# A minibinder for a MORN repeat protein

An arginine on a loop of the target, a MORN repeat protein from Prevotellaceae, faces two helices of a 71-residue minibinder and meets both acidic and basic side chains there. Every structure and binding outcome here comes from computation, not experiment.

Target: MAKYDDGYLKRRQINGALFGELRYYFLNGNLQQLGEYYSRDFECGIWKEYDIEGHLLKEVNKDEPYKQFSWQKVLLFTKKKDIDLNDERTYVGRYIDESNIPCWDISWHKKGEGFGRNVVIDARNGRIINETISCMEK

Starting binder: MEVSELEVFRIERLARQLAHKAHREGKDIYSPETFEEAFRVVKEEFPDVDDSILRYIVMEEFEEFRRRYLR

A model of the two together, with the target as the first chain:
Amino acid sequence: MAKYDDGYLKRRQINGALFGELRYYFLNGNLQQLGEYYSRDFECGIWKEYDIEGHLLKEVNKDEPYKQFSWQKVLLFTKKKDIDLNDERTYVGRYIDESNIPCWDISWHKKGEGFGRNVVIDARNGRIINETISCMEK
Amino acid sequence: MEVSELEVFRIERLARQLAHKAHREGKDIYSPETFEEAFRVVKEEFPDVDDSILRYIVMEEFEEFRRRYLR
């Protein structure tokens, strides 16, 4: 369990409970950080950081590395594959790999199947760079 | 002052990402070796967070991964 330090967190769900807004505050009530996130899996949009006196320190566009294959294209992929984004076994993450390649990491279980599926998509061009079927071991 | 709620959110996300990576790479998500690999990555990213806190969060996320994706 996380320990309280000198701030607190507010969350607000948007876009049908898949996207949310995260606000983190200093103890004096001033905003420290503000940004959006998808589920509990990635930060997105423009994140803003402030000092304790309320001055904007920086903005970071968390989507910038993934702009060539954005969320809208990921959403299209999920529709083509009949992926249920509300299923607890569905995962959509993204990361910059060791070769500095932005990647989408998508895992799901298809309805009626007893195994999981995973793809890793190169966010520069939309190519699937890895595809895995999870064999259940007994 | 051990860890902020924002840090916990970010540690949890990284741990989930590492569990998914380990699984797709064919590593044994139940093995201590896989767990220790993930912990090292998390420690590099969050070097100022106490080791016991990081290990607890990584362990909890790995257990959640196994429950959600392997059962």

Each design mutates the template, meaning the best binder so far, and is compared with it. Mutated positions always belong to the binder.

## Helix 1 and the target's charged patch

Binder R16 forms a salt bridge with target D41 and hydrogen bonds to the backbone of target R40, close to that residue's positive charge. Hypothetically, would R to H at position 16 make binding worse or better?

Prediction: Neither, so the template stays. H16 hydrogen bonds to target D41 and leans on Y91. The ring contact and relief from charge repulsion may offset the lost salt bridge.

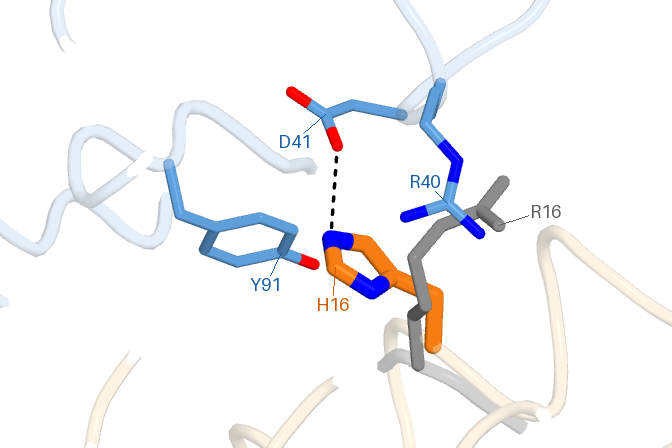
R to H at position 16 near target R40, D41 and Y91, with the old side chain gray, the new one orange and target residues blue. Here and below, any dashes link polar atoms that lie close in one sampled model; the text goes by what most predictions agree on, which may be fewer bonds.

Binder R13 lies against target D41, F42 and E43, pairing its charge with E43. Is R to A at position 13 a good idea or a bad one for binding?

Prediction: A good idea; affinity rises, and this becomes the template. A13 touches only target D41, while binder L6 gains target W47 and binder H20 bonds to target S107. Despite some lost contacts near the N-terminus, the small side chain may let the helix settle better.

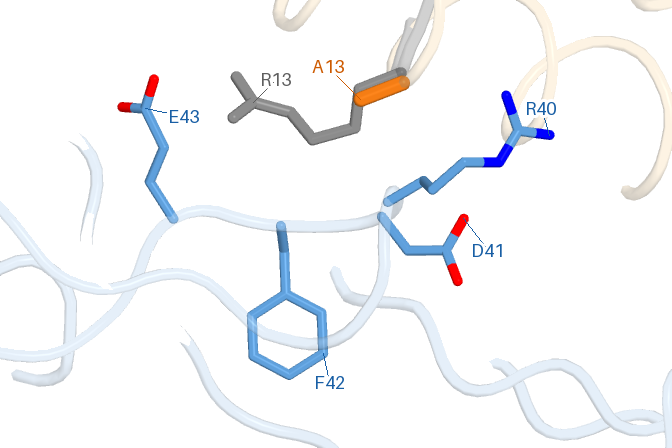
R to A at position 13, with target D41, F42 and E43.

Binder R10 bonds to target Q33 and E43, binder Q17 bonds to the backbone of target R94 and rests on Y95, and binder L70 grazes target M136. Is binding better after R to K at position 10, Q to W at 17 and L to M at 70?

Prediction: No, it is far worse, and the mutations are dropped. The binder has no reliable placement on the target. A bulky tryptophan might not fit at 17, but the three effects cannot be separated.

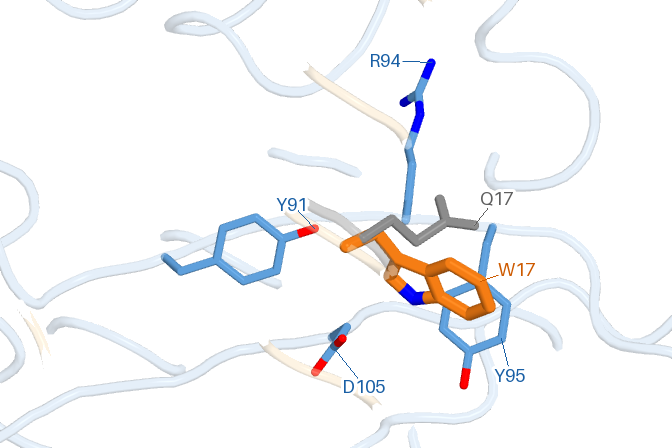
Q to W at position 17, with target Y91, R94 and Y95.

Binder F9 sits against target L22, Y37 and R40. Relative to the template, does F to M at position 9 give a tighter or a looser binder?

Prediction: Neither; affinity roughly matches, and F9 stays. M9 keeps target L22 and Y37 and trades R40 for R11. A flexible hydrophobic chain apparently serves about as well as the ring.

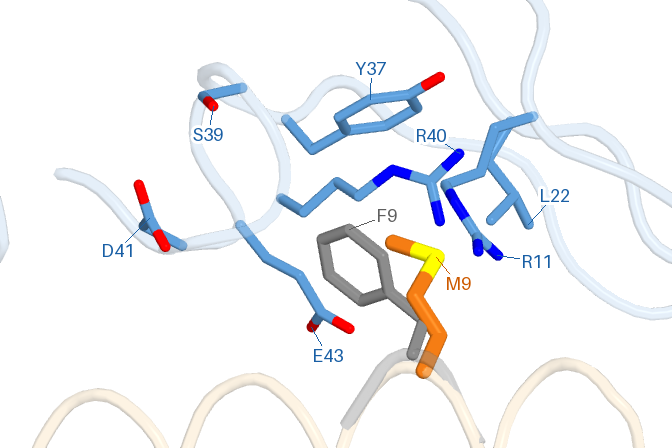
F to M at position 9, with target R11, L22, Y37 and R40.

## Helix 3 and the arginines of the interface

Binder R68, on helix 3, lies near the like charge of target R40. Does R to A at position 68 disrupt association?

Prediction: Yes, association weakens, so R68 stays. A68 only brushes target E88 and R89, and binder E12 loses its salt bridge to target R40. Removing an apparent repulsion may have disturbed the surrounding charge network.

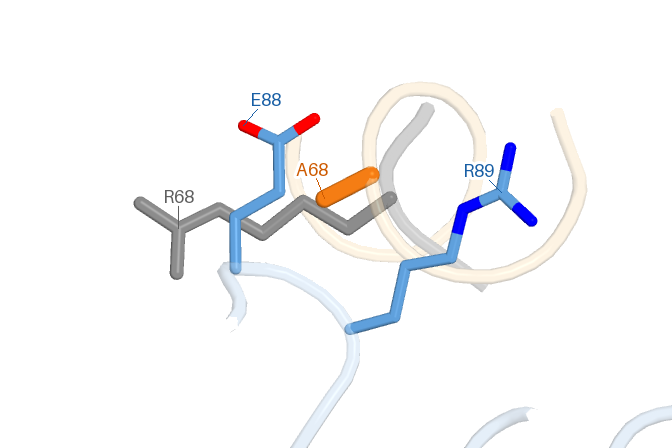
R to A at position 68, with target E88 and R89.

Binder R10 hydrogen bonds to target Q33 and forms a salt bridge with E43, though target K62 is nearby. Could R to L at position 10 give a tighter hold?

Prediction: No, a looser hold, and R10 is kept. L10 still touches target E43 but can form neither bond, and binder S4 and L6 lose contact with target Y24 and Q33, respectively. This polar patch probably needs a polar partner.

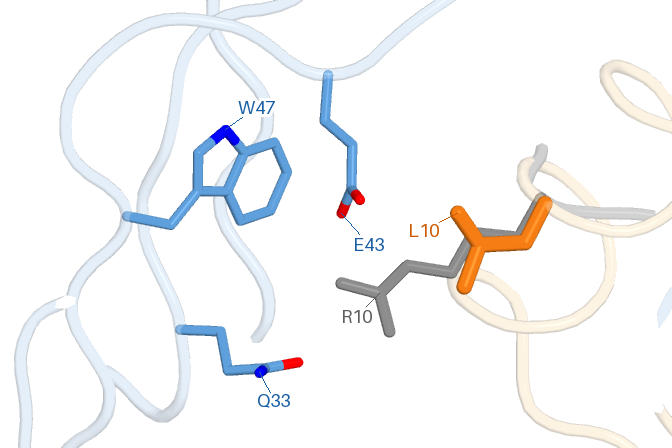
R to L at position 10, with target Q33, E43 and W47.

Binder Y69 rests against target R89 and Y91. Would Y to F at position 69 make binding worse or better?

Prediction: Better, and this design becomes the template. F69 keeps both contacts and adds target T90. Binder E64 and R67 gain salt bridges to target R40 and E88, respectively, and the binder's R68 backbone bonds to target R89. Without a hydroxyl to accommodate, the ring may seat helix 3 more snugly.

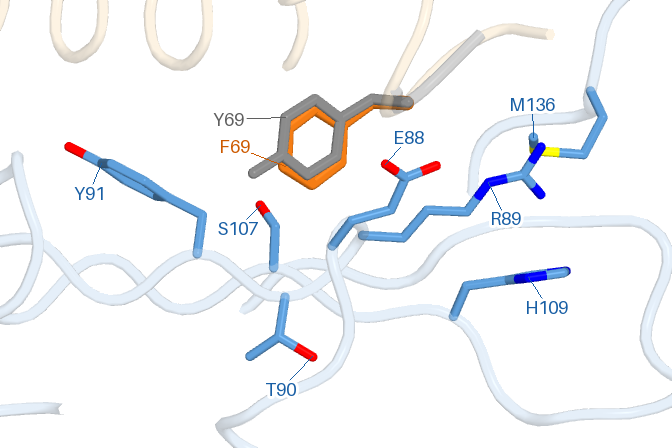
Y to F at position 69, with target R89, T90 and Y91.

## The chain ends and helix 2

Binder L6 nestles against target Y24, Q33 and W47. Binder L70 touches target E137 and shares a backbone hydrogen bond with it, while the binder's R71 backbone bonds to target R89. Is it a good or a bad idea to combine L to H at position 6, L to K at 70 and R to K at 71?

Prediction: A bad idea; binding drops sharply, and the template stands. H6 adds hydrogen bonds to target Y24, Q33 and E43, but binder R10 loses its bond to Q33. Both C-terminal backbone bonds vanish, and K71 sits near the positive target R89. Either end could be responsible.

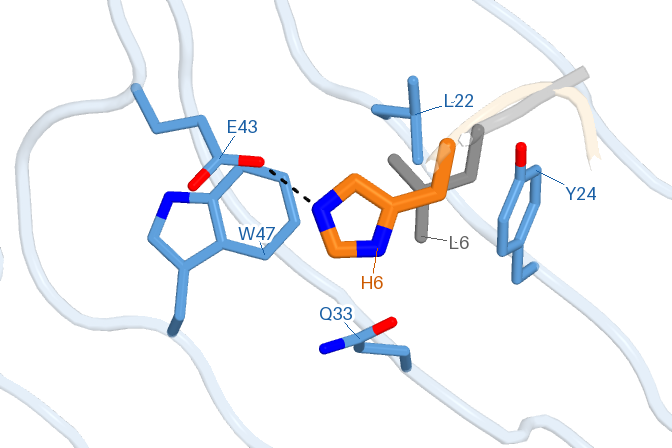
L to H at position 6, with target Y24, Q33, E43 and W47.

Binder E2 touches the like-charged target D5, binder L6 contacts target Y24, Q33 and W47, and binder E64 pairs with target R40. Is binding better after E to M at position 2, L to W at 6 and E to L at 64?

Prediction: No, it is worse, and none is kept. M2 finds no lasting partner, W6 reaches the same three residues as leucine, and L64 scarcely meets target R40. Target E88 switches its salt bridge from binder R67 to R68. Losing the E64 charge pair may contribute, though it is not tested alone.

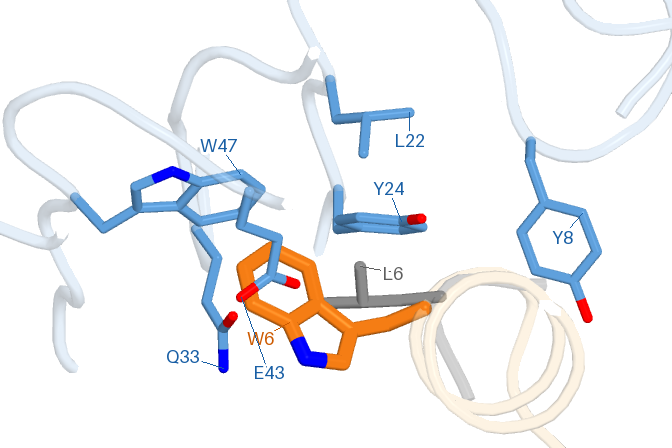
L to W at position 6, with target Y24, Q33 and W47.

Binder E37, on helix 2, makes no consistent contact with the target. Is the design with E to L at position 37 a tighter or a looser binder?

Prediction: Neither; it is about level with the template, which stays. L37 also has no partner, which probably explains the indifference.

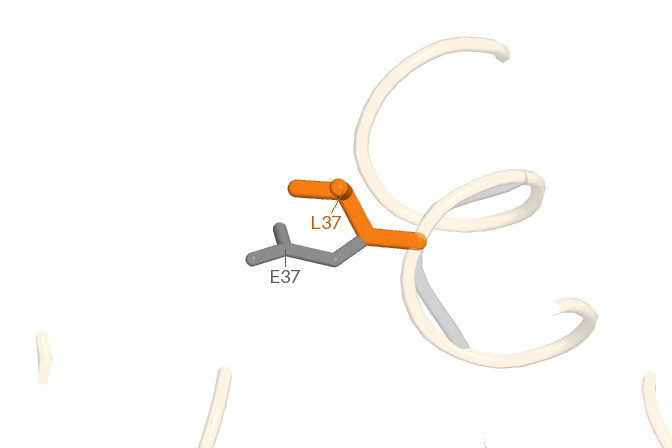
E to L at position 37, with no target residue close enough to draw.

## Around target R40 and the E88 to Y91 stretch

Binder F9 now touches target Y37 and R40, binder E12 forms a salt bridge with R40, and binder D28 has no regular partner. Do F to M at position 9, E to Q at 12 and D to N at 28 together disrupt association?

Prediction: No, association is promoted, and all three enter the template. M9 lies against target L9 and L22, Q12 hydrogen bonds to target R40, and N28 stays free. Binder K21 gains a salt bridge to target E98, and binder E2 leaves target D5. Methionine alone made little difference on an earlier template, so shedding two negative charges may matter, but no single mutation can be credited.

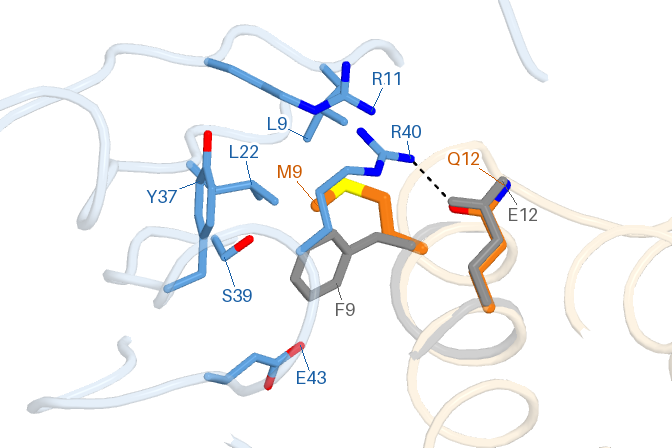
F to M at position 9 and E to Q at 12, with target L9, L22, Y37 and R40.

Binder R67, in helix 3, forms a salt bridge with target E88. Could R to P at position 67 tighten the hold?

Prediction: No, the hold is far looser, so R67 remains. P67 makes no lasting contact, and binder R68, K21 and R24 lose links to target T90, E98 and Y95, respectively. Proline lacks a backbone NH and probably distorts the helix, besides removing the charge.

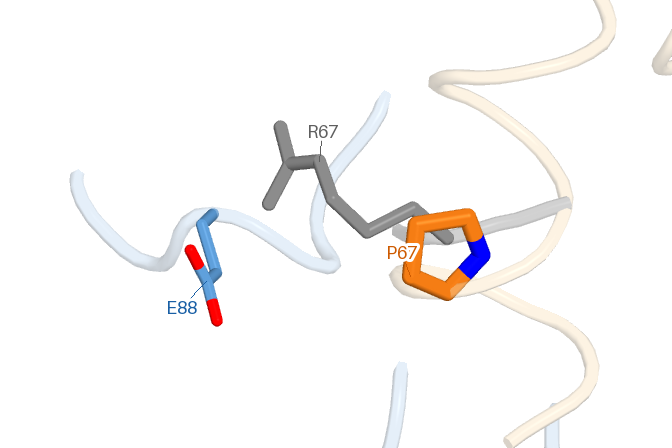
R to P at position 67, with target E88.

Binder M9 touches target L9 and L22, binder F69 fits against target R89, T90, Y91 and S107, and the binder's R71 backbone bonds to R89. Would M to Y at position 9, F to Y at 69 and R to Y at 71 make binding worse or better?

Prediction: Much worse, and the template is unchanged. Binder Y9 touches target L22, Y37, R40 and E43, but binder Y69 retains only target R89 and Y91, and Y71 has no stable partner. Binder Y30 also loses target E137. The restored hydroxyl at 69 is a plausible contributor, though the other mutations may share the blame.

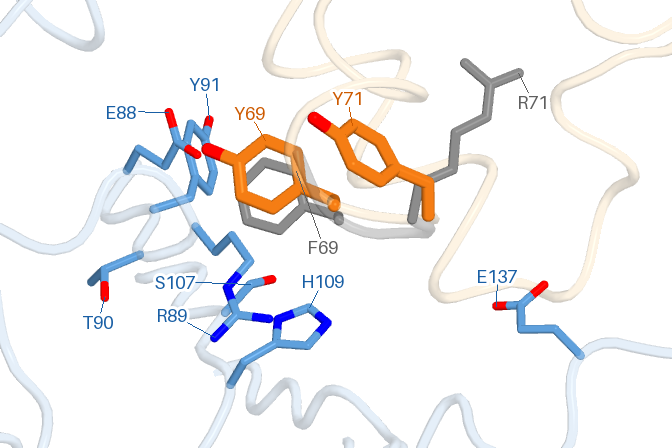
F to Y at position 69 and R to Y at 71, with target R89, T90, Y91 and S107.

The ring of binder F69 spans target R89 to Y91 and reaches S107. Is F to L at position 69 a good idea or a bad one?

Prediction: A bad idea; binding drops, and F69 stays. L69 merely skims target M136, and the neighbouring binder residues R68 and L70 lose hydrogen bonds to target R89, T90 and E137. The site seems to need a flat ring as well as hydrophobicity.

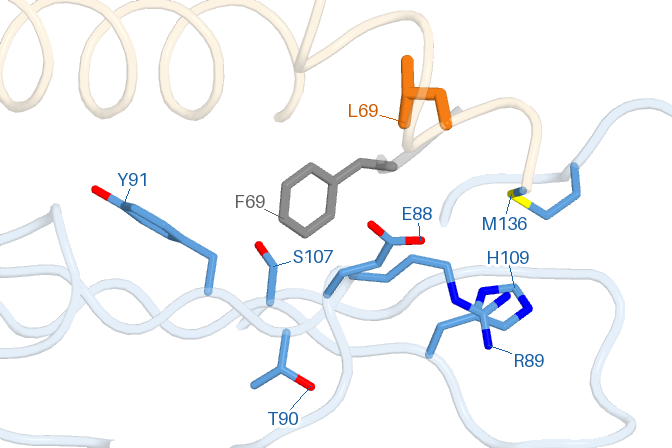
F to L at position 69, with target R89, T90, Y91 and M136.

Binder R16 pairs with target D41, bonds to the R40 backbone and touches Y91. Is binding better after R to Q at position 16?

Prediction: No, it is far worse, and R16 is retained. Q16 hydrogen bonds to target D41 and touches Y91, but the salt bridge and backbone bond go, as does binder A13's contact with D41. Histidine made the same contacts at little cost, so these do not explain the gap; its ring or the different template may matter.

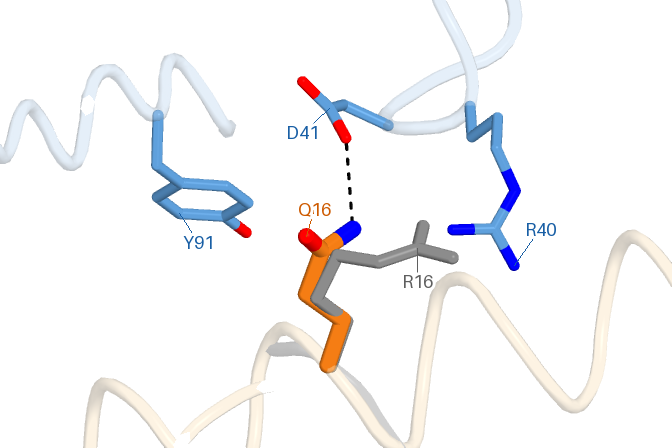
R to Q at position 16, with target R40, D41 and Y91.

## Near the binder's termini

The binder's C-terminal R71 bonds to target R89 through its backbone. Does R to G at position 71 disrupt association?

Prediction: Yes, association weakens, so R71 stays. G71 loses that bond and only grazes target M136, while binder F69 slips from target S107. Glycine's flexibility may loosen the tail, so even a backbone contact can depend on the side chain.

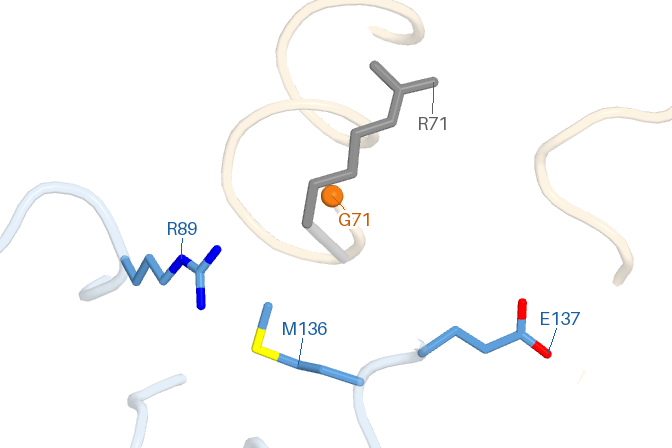
R to G at position 71, with target R89, M136 and E137.

Binder E5 rests on target L9 and forms a salt bridge with target R11. Could E to L at position 5 give a tighter hold?

Prediction: No, a looser hold, and E5 is kept. L5 still touches target L9 but cannot pair with R11, the likely cost.

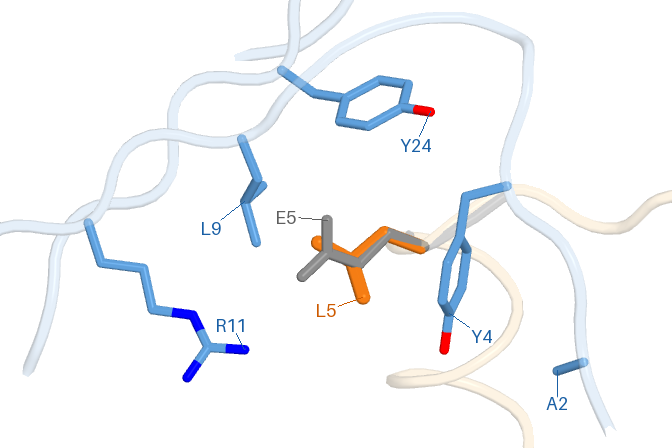
E to L at position 5, with target L9 and R11.

## The whole interface

The best design carries F to M at position 9, E to Q at 12, R to A at 13, D to N at 28 and Y to F at 69. It is predicted to bind far better than the start, with a confidently modelled interface.

Final binder: MEVSELEVMRIQALARQLAHKAHREGKNIYSPETFEEAFRVVKEEFPDVDDSILRYIVMEEFEEFRRRFLR

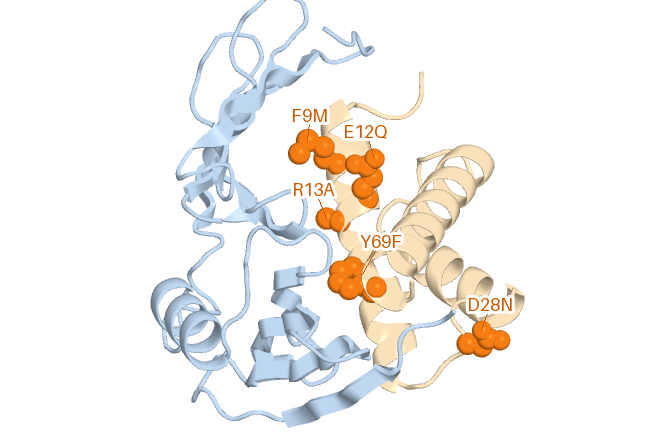
The final complex, with the target pale blue, the binder pale orange and side chains that differ from the start as orange spheres.

On helix 1, the predictions favor glutamate at 5 for target R11, arginine at 10 for target Q33 and E43, and a small residue at 13. Position 16, facing target D41, favors arginine, with histidine tolerated on the starting binder. Methionine or phenylalanine suits position 9. Leucine at 6 and glutamine at 12 belong to the best design, though neither is tested alone, nor are Q17, H20 and R24, which cover the target strands around Y91 and Y95.

At the C-terminal end, the predictions favor phenylalanine at 69 against target R89 to Y91, arginines at 67, 68 and 71, and an intact helix 3. They disfavor leucine in place of the charges at 5 and 10, glutamine at 16, proline at 67, alanine at 68, tyrosine or leucine at 69, and glycine at 71.